# Tuning a nanobody against a Pedobacter HPt domain

A proline sits inside one of this target's helices, an unusual home for a residue that cannot donate a backbone hydrogen bond. The target is an HPt domain-containing protein from Pedobacter, possibly just one domain of it, and the proline belongs to a mostly helical site that mixes hydrophobic, polar and acidic side chains.

Target sequence: MPQPNSYTAPEYEYIDLSYIETLSNGDLAFEKEIVEIFIDQILEDLHLLNTNFNEGNFNQLKQSAHYMLPSISILGLENKLKTELEALDTLDAPYKILKKHVHTITMVCQKARKEAISLVHTL

The binder is a nanobody (VHH) of 116 residues, which starts as: QLQLVESGGGLVQAGGSLRLSCTASGSAILMGWFRQGPGKEREFVAVINTRSGSTYYVDSVKGRFTISRDNAKNTLYLQMNSLKSEDTAVYYCAALPYSLNPEMYWGKGTRVTVSS

A model of the two together, with the target as the first chain:
Amino acid sequence: MPQPNSYTAPEYEYIDLSYIETLSNGDLAFEKEIVEIFIDQILEDLHLLNTNFNEGNFNQLKQSAHYMLPSISILGLENKLKTELEALDTLDAPYKILKKHVHTITMVCQKARKEAISLVHTL
Amino acid sequence: QLQLVESGGGLVQAGGSLRLSCTASGSAILMGWFRQGPGKEREFVAVINTRSGSTYYVDSVKGRFTISRDNAKNTLYLQMNSLKSEDTAVYYCAALPYSLNPEMYWGKGTRVTVSS
């Protein structure tokens, strides 16, 4: 049987609501507000991350990666992005690998953001 | 280890005002207020994104409560106007810090009692 792959089902491909549900203790108004905050925040985080990478501001890139961690955790993305974020947090990789990590973070977060937008419409 | 200290609670007549404060020992991306009324579960009141300044409120307090933050003092405020008996609760400051494995941190709470 093929598995459904749909944002409108409780089985999202990227986001995991376990952390939000633990925080909210079933308060849907809180869940909606928190998810809405992180929909906007992750977009700003990605802009800053990519700007600092493209401009060669590697100390600021490290800070940008650090600032993304609450958004990543709220959306349950830490397991998908742990390696990438740790590499940026420590600057412990060659430039070519850091470039790949920035790309992966961007792609995963953009897809997660689309799923989070769909989630908000069902709350 | 993020520590949060609330103050400003007290007894107030219905229709009155109070201002709650919460001083944080470190940086957070998200700060907010929750409350727990007698015999009730803790509920969300208001939250602020500390980087953008965006704010969100539970419907029952919109237009009456204002959340704000003084970044220089690392202090969160909740201005509570037009208080109702239903606002009686212990109010908790909460914050989500910057970390690889973040968890929400909570203050010990400050009691607000609204008398009719």

Each trial makes one swap in the parent sequence, meaning the best design so far. Residues are numbered sequentially along each chain, not by an antibody scheme. All the structures and effects described here come from computer models, and none has been checked in the lab.

## 1. What happens when arginine replaces Asn49?

Prediction: N49R is expected to hurt. The binder's Asn49 rests against the target's Ile37, and with arginine there the model finds no reliable way to dock the nanobody. The long, charged side chain may need more room than this spot offers. Asn49 stays.

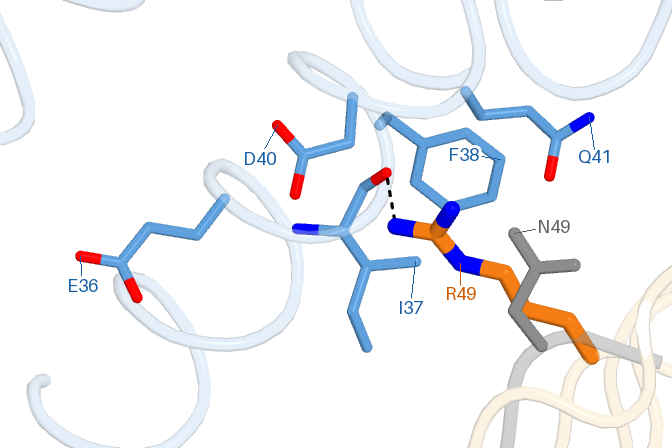
N49R, with the old side chain in gray, the new one in orange, and target residues including Ile37, Asp40 and Gln41 in blue. In every panel, a dashed line is a polar contact in that particular model; the text goes by what most predictions agree on, which may be fewer bonds.

## 2. Does position 97 need its proline?

Prediction: P97N comes out neutral. The binder's Pro97 only grazes the target's Pro70, the helical proline, and asparagine makes no lasting contact. Next door, Tyr98 loses its packing against target Tyr67 at no evident cost. With nothing gained, the parent sequence keeps proline.

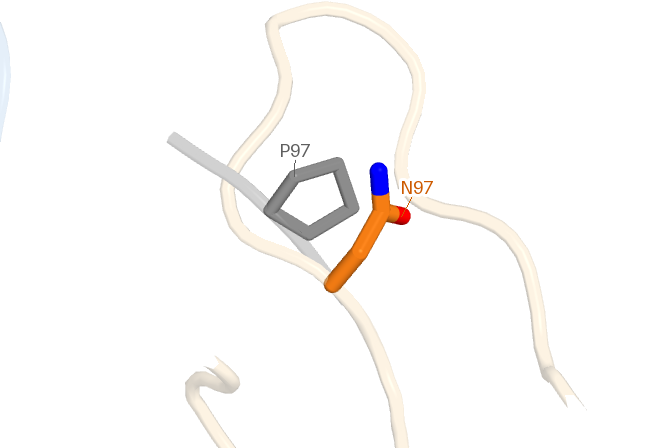
P97N, with no target residue near enough to be drawn.

## 3. How does glutamate fare in place of Leu30?

Prediction: L30E is a large loss. The binder's Leu30 lies against the target's Ile37, pairing two hydrophobic side chains, while the glutamate variant cannot be placed with confidence. A likely reason is the cost of pulling a charge out of water and onto a nonpolar surface. The swap is dropped.

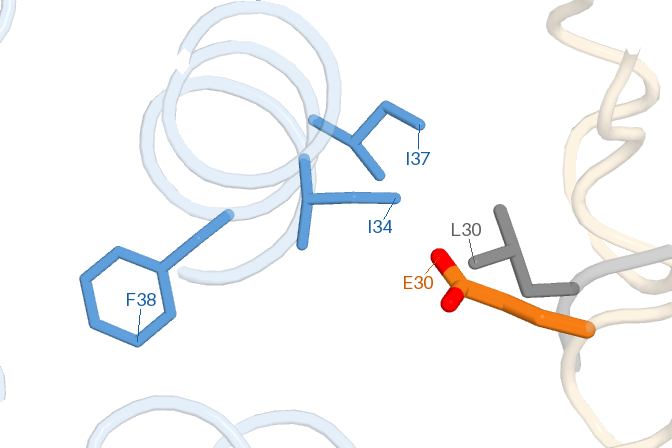
L30E beside target residues Ile34, Ile37 and Phe38.

## 4. What if Tyr98 shrinks to threonine?

Prediction: Y98T leaves the modelled interaction about as strong as before. Tyrosine packs against the target's His66 and Tyr67, whereas threonine only brushes His66 and Pro70. Elsewhere, binder Arg51 gains a hydrogen bond to the backbone of target Tyr67, and binder Leu30 comes away from target Ile37. These changes may offset one another. Tyr98 is retained.

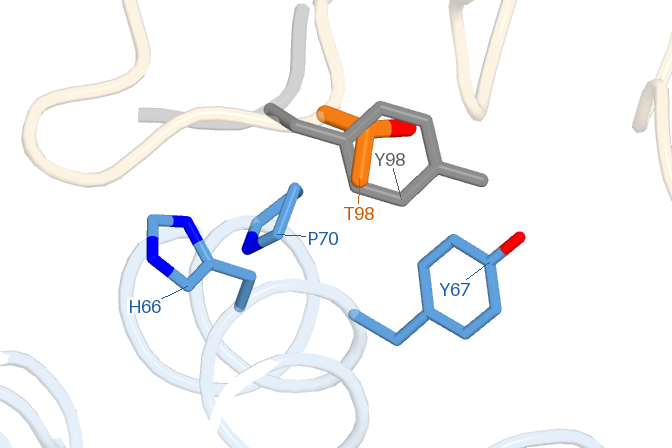
Y98T with target residues His66, Tyr67 and Pro70.

## 5. What does arginine do at position 29?

Prediction: With I29R, the modelled interaction gets weaker. The binder's Ile29 sits against the target's Gln41 and Pro70, and the arginine variant has no dependable docked structure. A charged tip is plausibly a poor partner for the nonpolar proline ring. The parent sequence is unchanged.

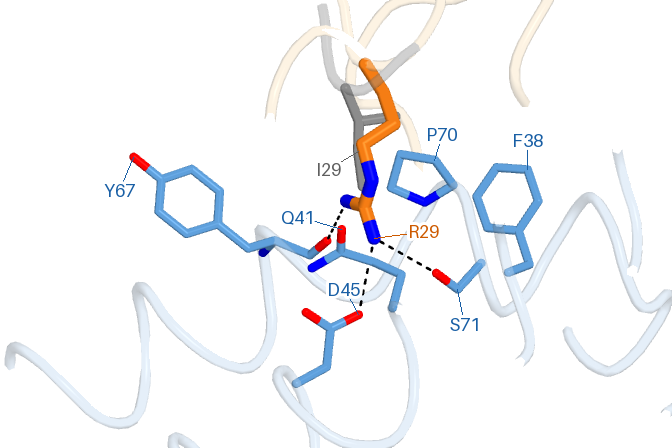
I29R among target residues including Gln41, Asp45 and Pro70.

## 6. How does leucine compare with Met104?

Prediction: M104L is expected to help a great deal. Methionine touches the target's Leu23, and leucine reaches both Leu23 and Phe30. The binder's Leu96 also settles against Leu23, and backbone hydrogen bonds appear from binder Phe44 to target Asp27 and from binder Asn101 to target Ser73. In exchange, binder Arg51 and Pro102 lose their packing on target Gln41 and Ser73, respectively.

Branched and less flexible than methionine, leucine may fit this hydrophobic patch more snugly and help seat its neighbors. M104L joins the parent sequence.

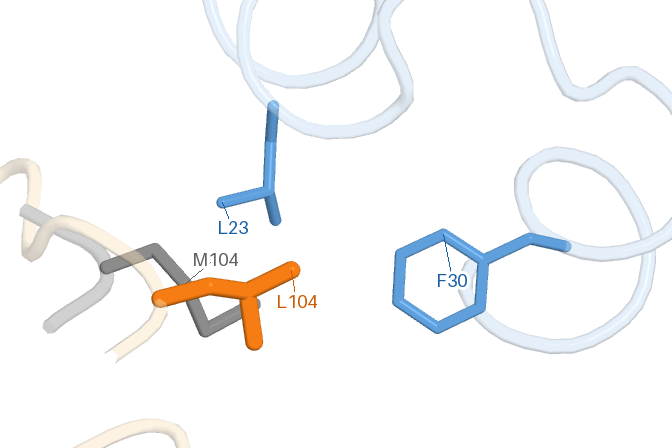
M104L next to target residues Leu23 and Phe30.

## 7. How does arginine at position 49 behave alongside Leu104?

Prediction: N49R is strongly deleterious here. In this parent sequence, Asn49 forms a hydrogen bond with the target's Gln41, and arginine again leaves the docking uncertain. Giving up a short, well-placed polar group probably adds to the problem of size. Asn49 remains.

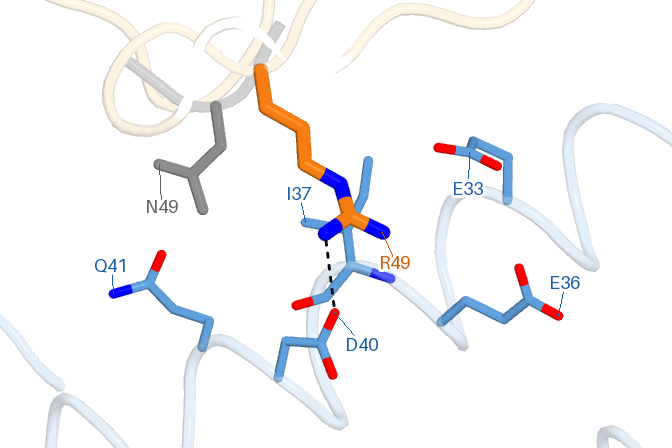
N49R near target residues including Ile37, Asp40 and Gln41.

## 8. What if glutamine takes the place of Tyr98?

Prediction: Y98Q weakens the modelled interaction. Tyrosine now spans the target's His66, Tyr67 and Pro70, but glutamine holds only Pro70. Target Ser73 gains packing from binder Pro102 and loses its backbone hydrogen bond with binder Asn101.

Threonine is neutral in trial 4, so the ring may matter more in this parent sequence, though the two replacements also differ chemically. Tyrosine is kept.

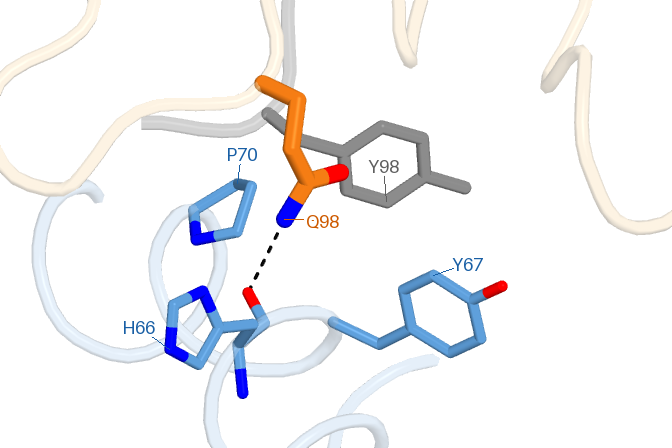
Y98Q alongside target residues His66, Tyr67 and Pro70.

## 9. What changes with histidine at position 101?

Prediction: N101H is expected to hurt. Asn101 leans on the target's Tyr19, hydrogen-bonds to Glu78 and makes a backbone hydrogen bond with Ser73. Histidine merely skims these residues, perhaps because its ring cannot match the amide's geometry.

Binder Tyr98 also loses target His66. New packing of binder Leu96 on target Phe38 and a backbone hydrogen bond from binder Leu100 to Ser73 apparently do not compensate, so Asn101 stays.

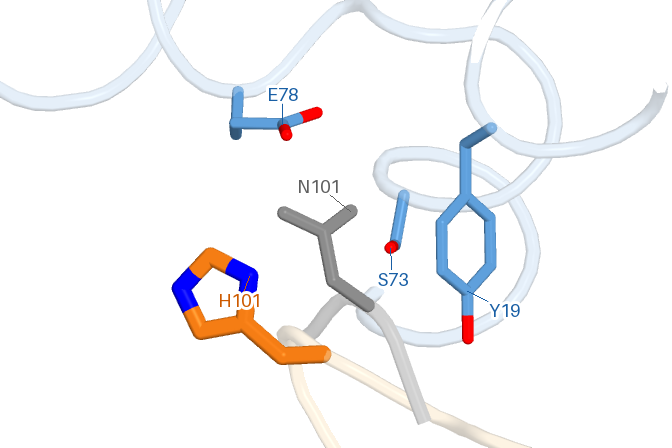
N101H with target residues Tyr19, Ser73 and Glu78.

## 10. How does an aromatic ring fare at position 29?

Prediction: I29F makes the modelled interaction much stronger. In this parent sequence, isoleucine contacts the target's Phe38 and Pro70, while phenylalanine covers Ile37, Gln41 and Pro70. Binder Pro102 also comes to rest on Pro70, and binder Leu30 lets go of Phe38.

The broad, flat ring seems well suited to bridging the helices that carry Ile37 and Pro70. I29F is carried forward with M104L.

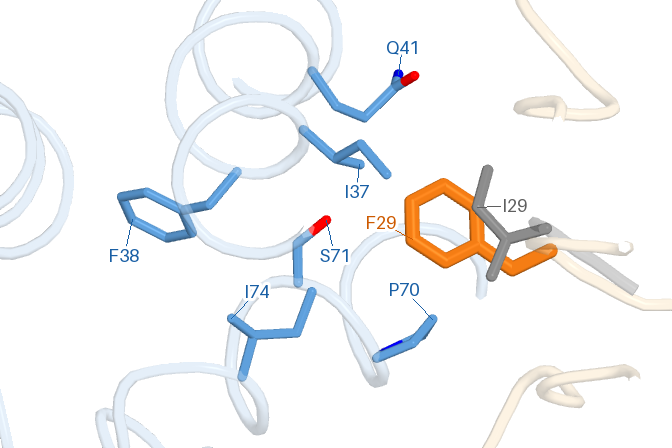
I29F among target residues including Ile37, Phe38, Gln41 and Pro70.

## 11. What does adding a hydroxyl to Phe29 do?

Prediction: F29Y makes no appreciable difference. Tyrosine keeps the target's Pro70, but trades Ile37 and Gln41 for packing on Ile74 and a hydrogen bond to Ser71. The exchange looks roughly even, a reminder that a new hydrogen bond need not be a net gain. The parent sequence keeps Phe29.

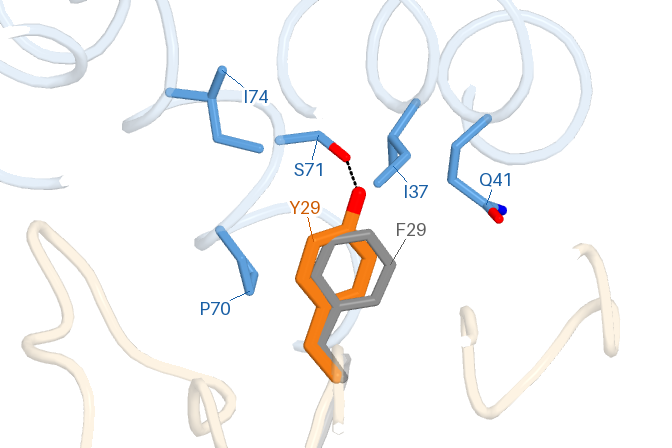
F29Y with target residues Ile37, Gln41, Pro70, Ser71 and Ile74.

## 12. What if Ser52 becomes aspartate?

Prediction: S52D is deleterious. Serine lightly touches the target's Gln41 and Glu44, and aspartate finds no stable partner. So small a change in contacts explains little, but repulsion from the negatively charged Glu44 is a reasonable guess. Ser52 is retained.

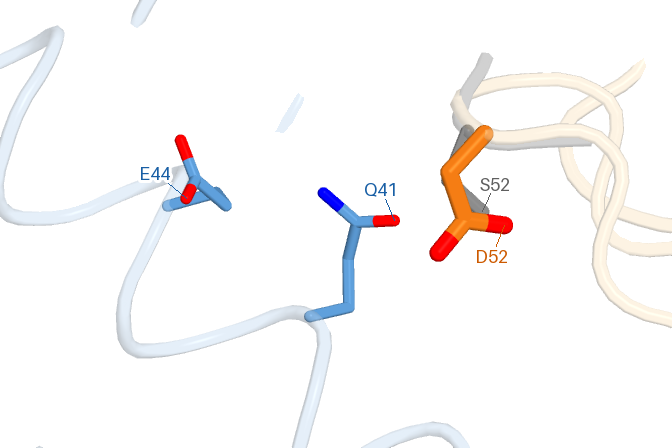
S52D near target residues Gln41 and Glu44.

## 13. How does position 30 respond to a positive charge?

Prediction: L30R is expected to hurt badly. Leucine packs against the target's Ile37, and with arginine no convincing complex emerges. Since glutamate is also a large predicted loss, this spot appears to reject charge of either sign. The swap is discarded.

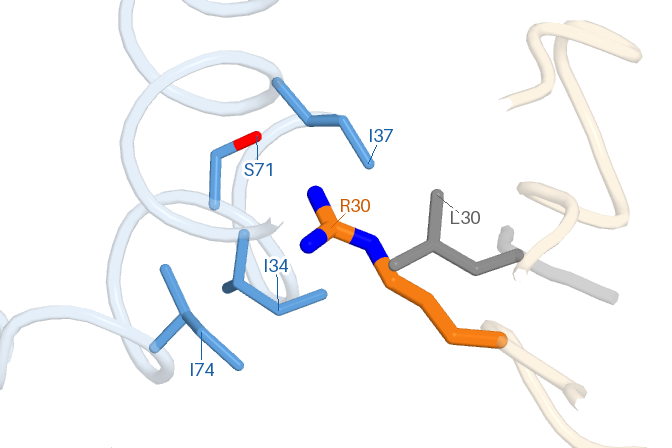
L30R with target residues Ile34, Ile37, Ser71 and Ile74.

## 14. How does methionine compare with Leu30?

Prediction: L30M is a loss, though a smaller one than either charged swap. Methionine contacts the target's Phe30 instead of Ile37. Binder Val47 picks up Ile37, and binder Phe29 adds target Ile74.

These extra contacts do not account for the result. Leucine's branched shape may matter as well as its hydrophobicity, and it stays in the parent sequence.

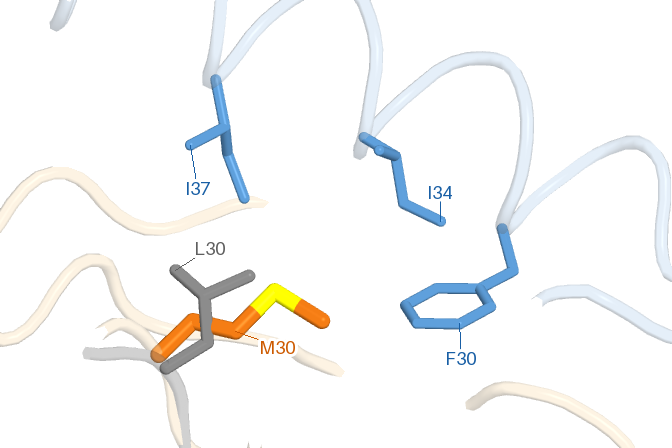
L30M beside target residues Phe30, Ile34 and Ile37.

## 15. What happens when Arg51 is shortened to serine?

Prediction: R51S is about neutral. Arginine forms a salt bridge with the target's Asp45 and lies against Tyr67, while serine makes a hydrogen bond to Gln41 instead. Salt bridges often yield little once the costs of shedding water and fixing a long side chain are paid, which may be the case here. Arg51 remains.

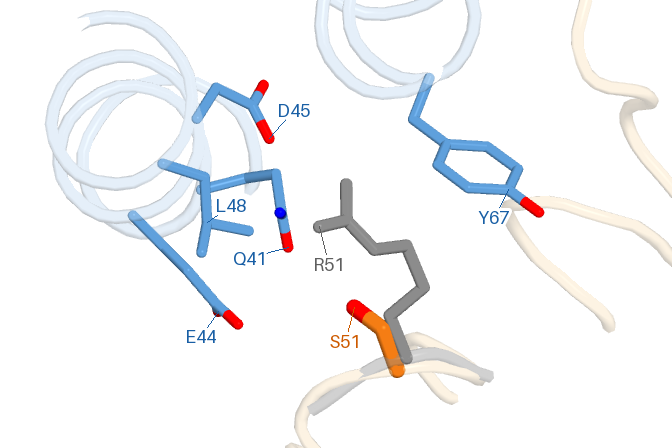
R51S near target residues including Gln41, Asp45 and Tyr67.

## 16. What does isoleucine do in place of Pro97?

Prediction: With P97I, the modelled interaction gets much weaker. Both residues scarcely reach the target's Pro70, but after the swap binder Phe29 loses its packing on target Ile37 and Gln41.

Asparagine is tolerated here in an earlier parent sequence, so proline itself may not be essential. Isoleucine's branched bulk could instead be disturbing the seat of Phe29. Pro97 is kept.

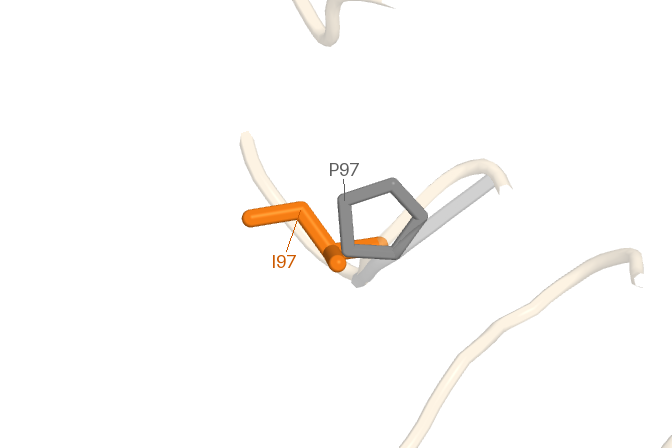
P97I, shown without target residues because none lies close enough.

## 17. What if Asn49 trades its amide for a carboxylate?

Prediction: N49D is expected to hurt. The hydrogen bond to the target's Gln41 gives way to simple packing, and binder Phe29 loses target Ile37 and Gln41. Aspartate matches asparagine in size, so the likelier causes are its charge near an acidic helix and the missing hydrogen bond donor. Asn49 stays.

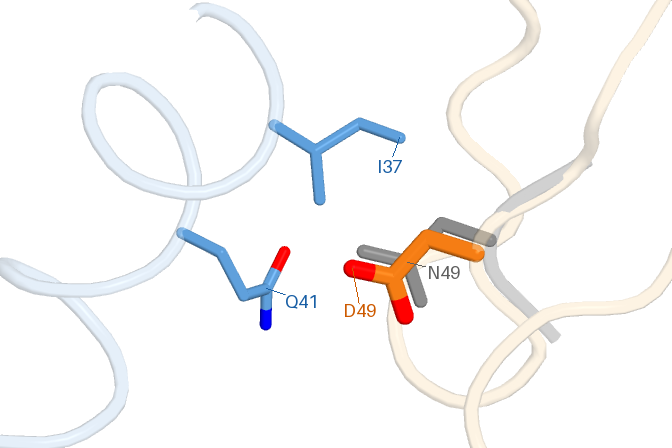
N49D with target residues Ile37 and Gln41.

## The resulting design

The best design combines M104L and I29F. It is a large predicted gain over the starting nanobody, and its interface is modelled with confidence.

Final sequence: QLQLVESGGGLVQAGGSLRLSCTASGSAFLMGWFRQGPGKEREFVAVINTRSGSTYYVDSVKGRFTISRDNAKNTLYLQMNSLKSEDTAVYYCAALPYSLNPELYWGKGTRVTVSS

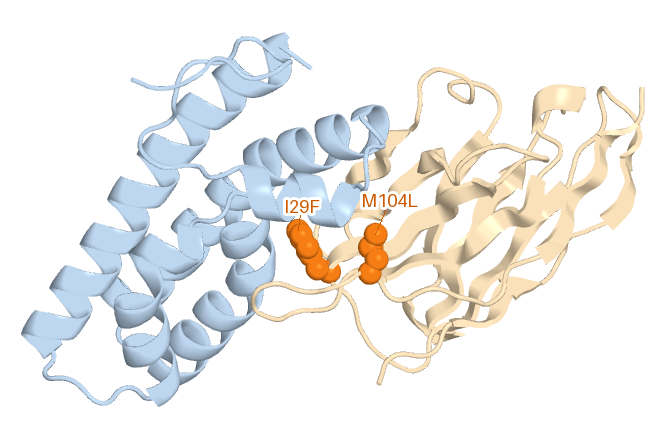
The whole final complex, with the target in pale blue, the binder in pale orange and the side chains changed by I29F and M104L as orange spheres.

## What this target wants from a binder

The predictions favor well-shaped hydrophobic side chains at binder positions 29, 30 and 104. Position 29 does best with an aromatic ring against the target's Pro70, either phenylalanine or tyrosine. Leucine is preferred at position 30, facing target Ile37, and at position 104, facing target Leu23 and Phe30. In both places it is predicted to outperform methionine.

Around these, the models favor small neutral amides: binder Asn49 for target Gln41, and binder Asn101 near target Tyr19, Ser73 and Glu78. With Leu104 present, tyrosine is preferred to glutamine at position 98, where it covers target His66, Tyr67 and Pro70. Binder position 51 is more forgiving, with serine expected to do about as well as the salt-bridging arginine.

The predictions argue against either charge at binder positions 30 and 49, arginine at 29, aspartate at 52 and histidine at 101. They also disfavor isoleucine at 97, where a residue that hardly meets the target still seems able to unsettle one that does.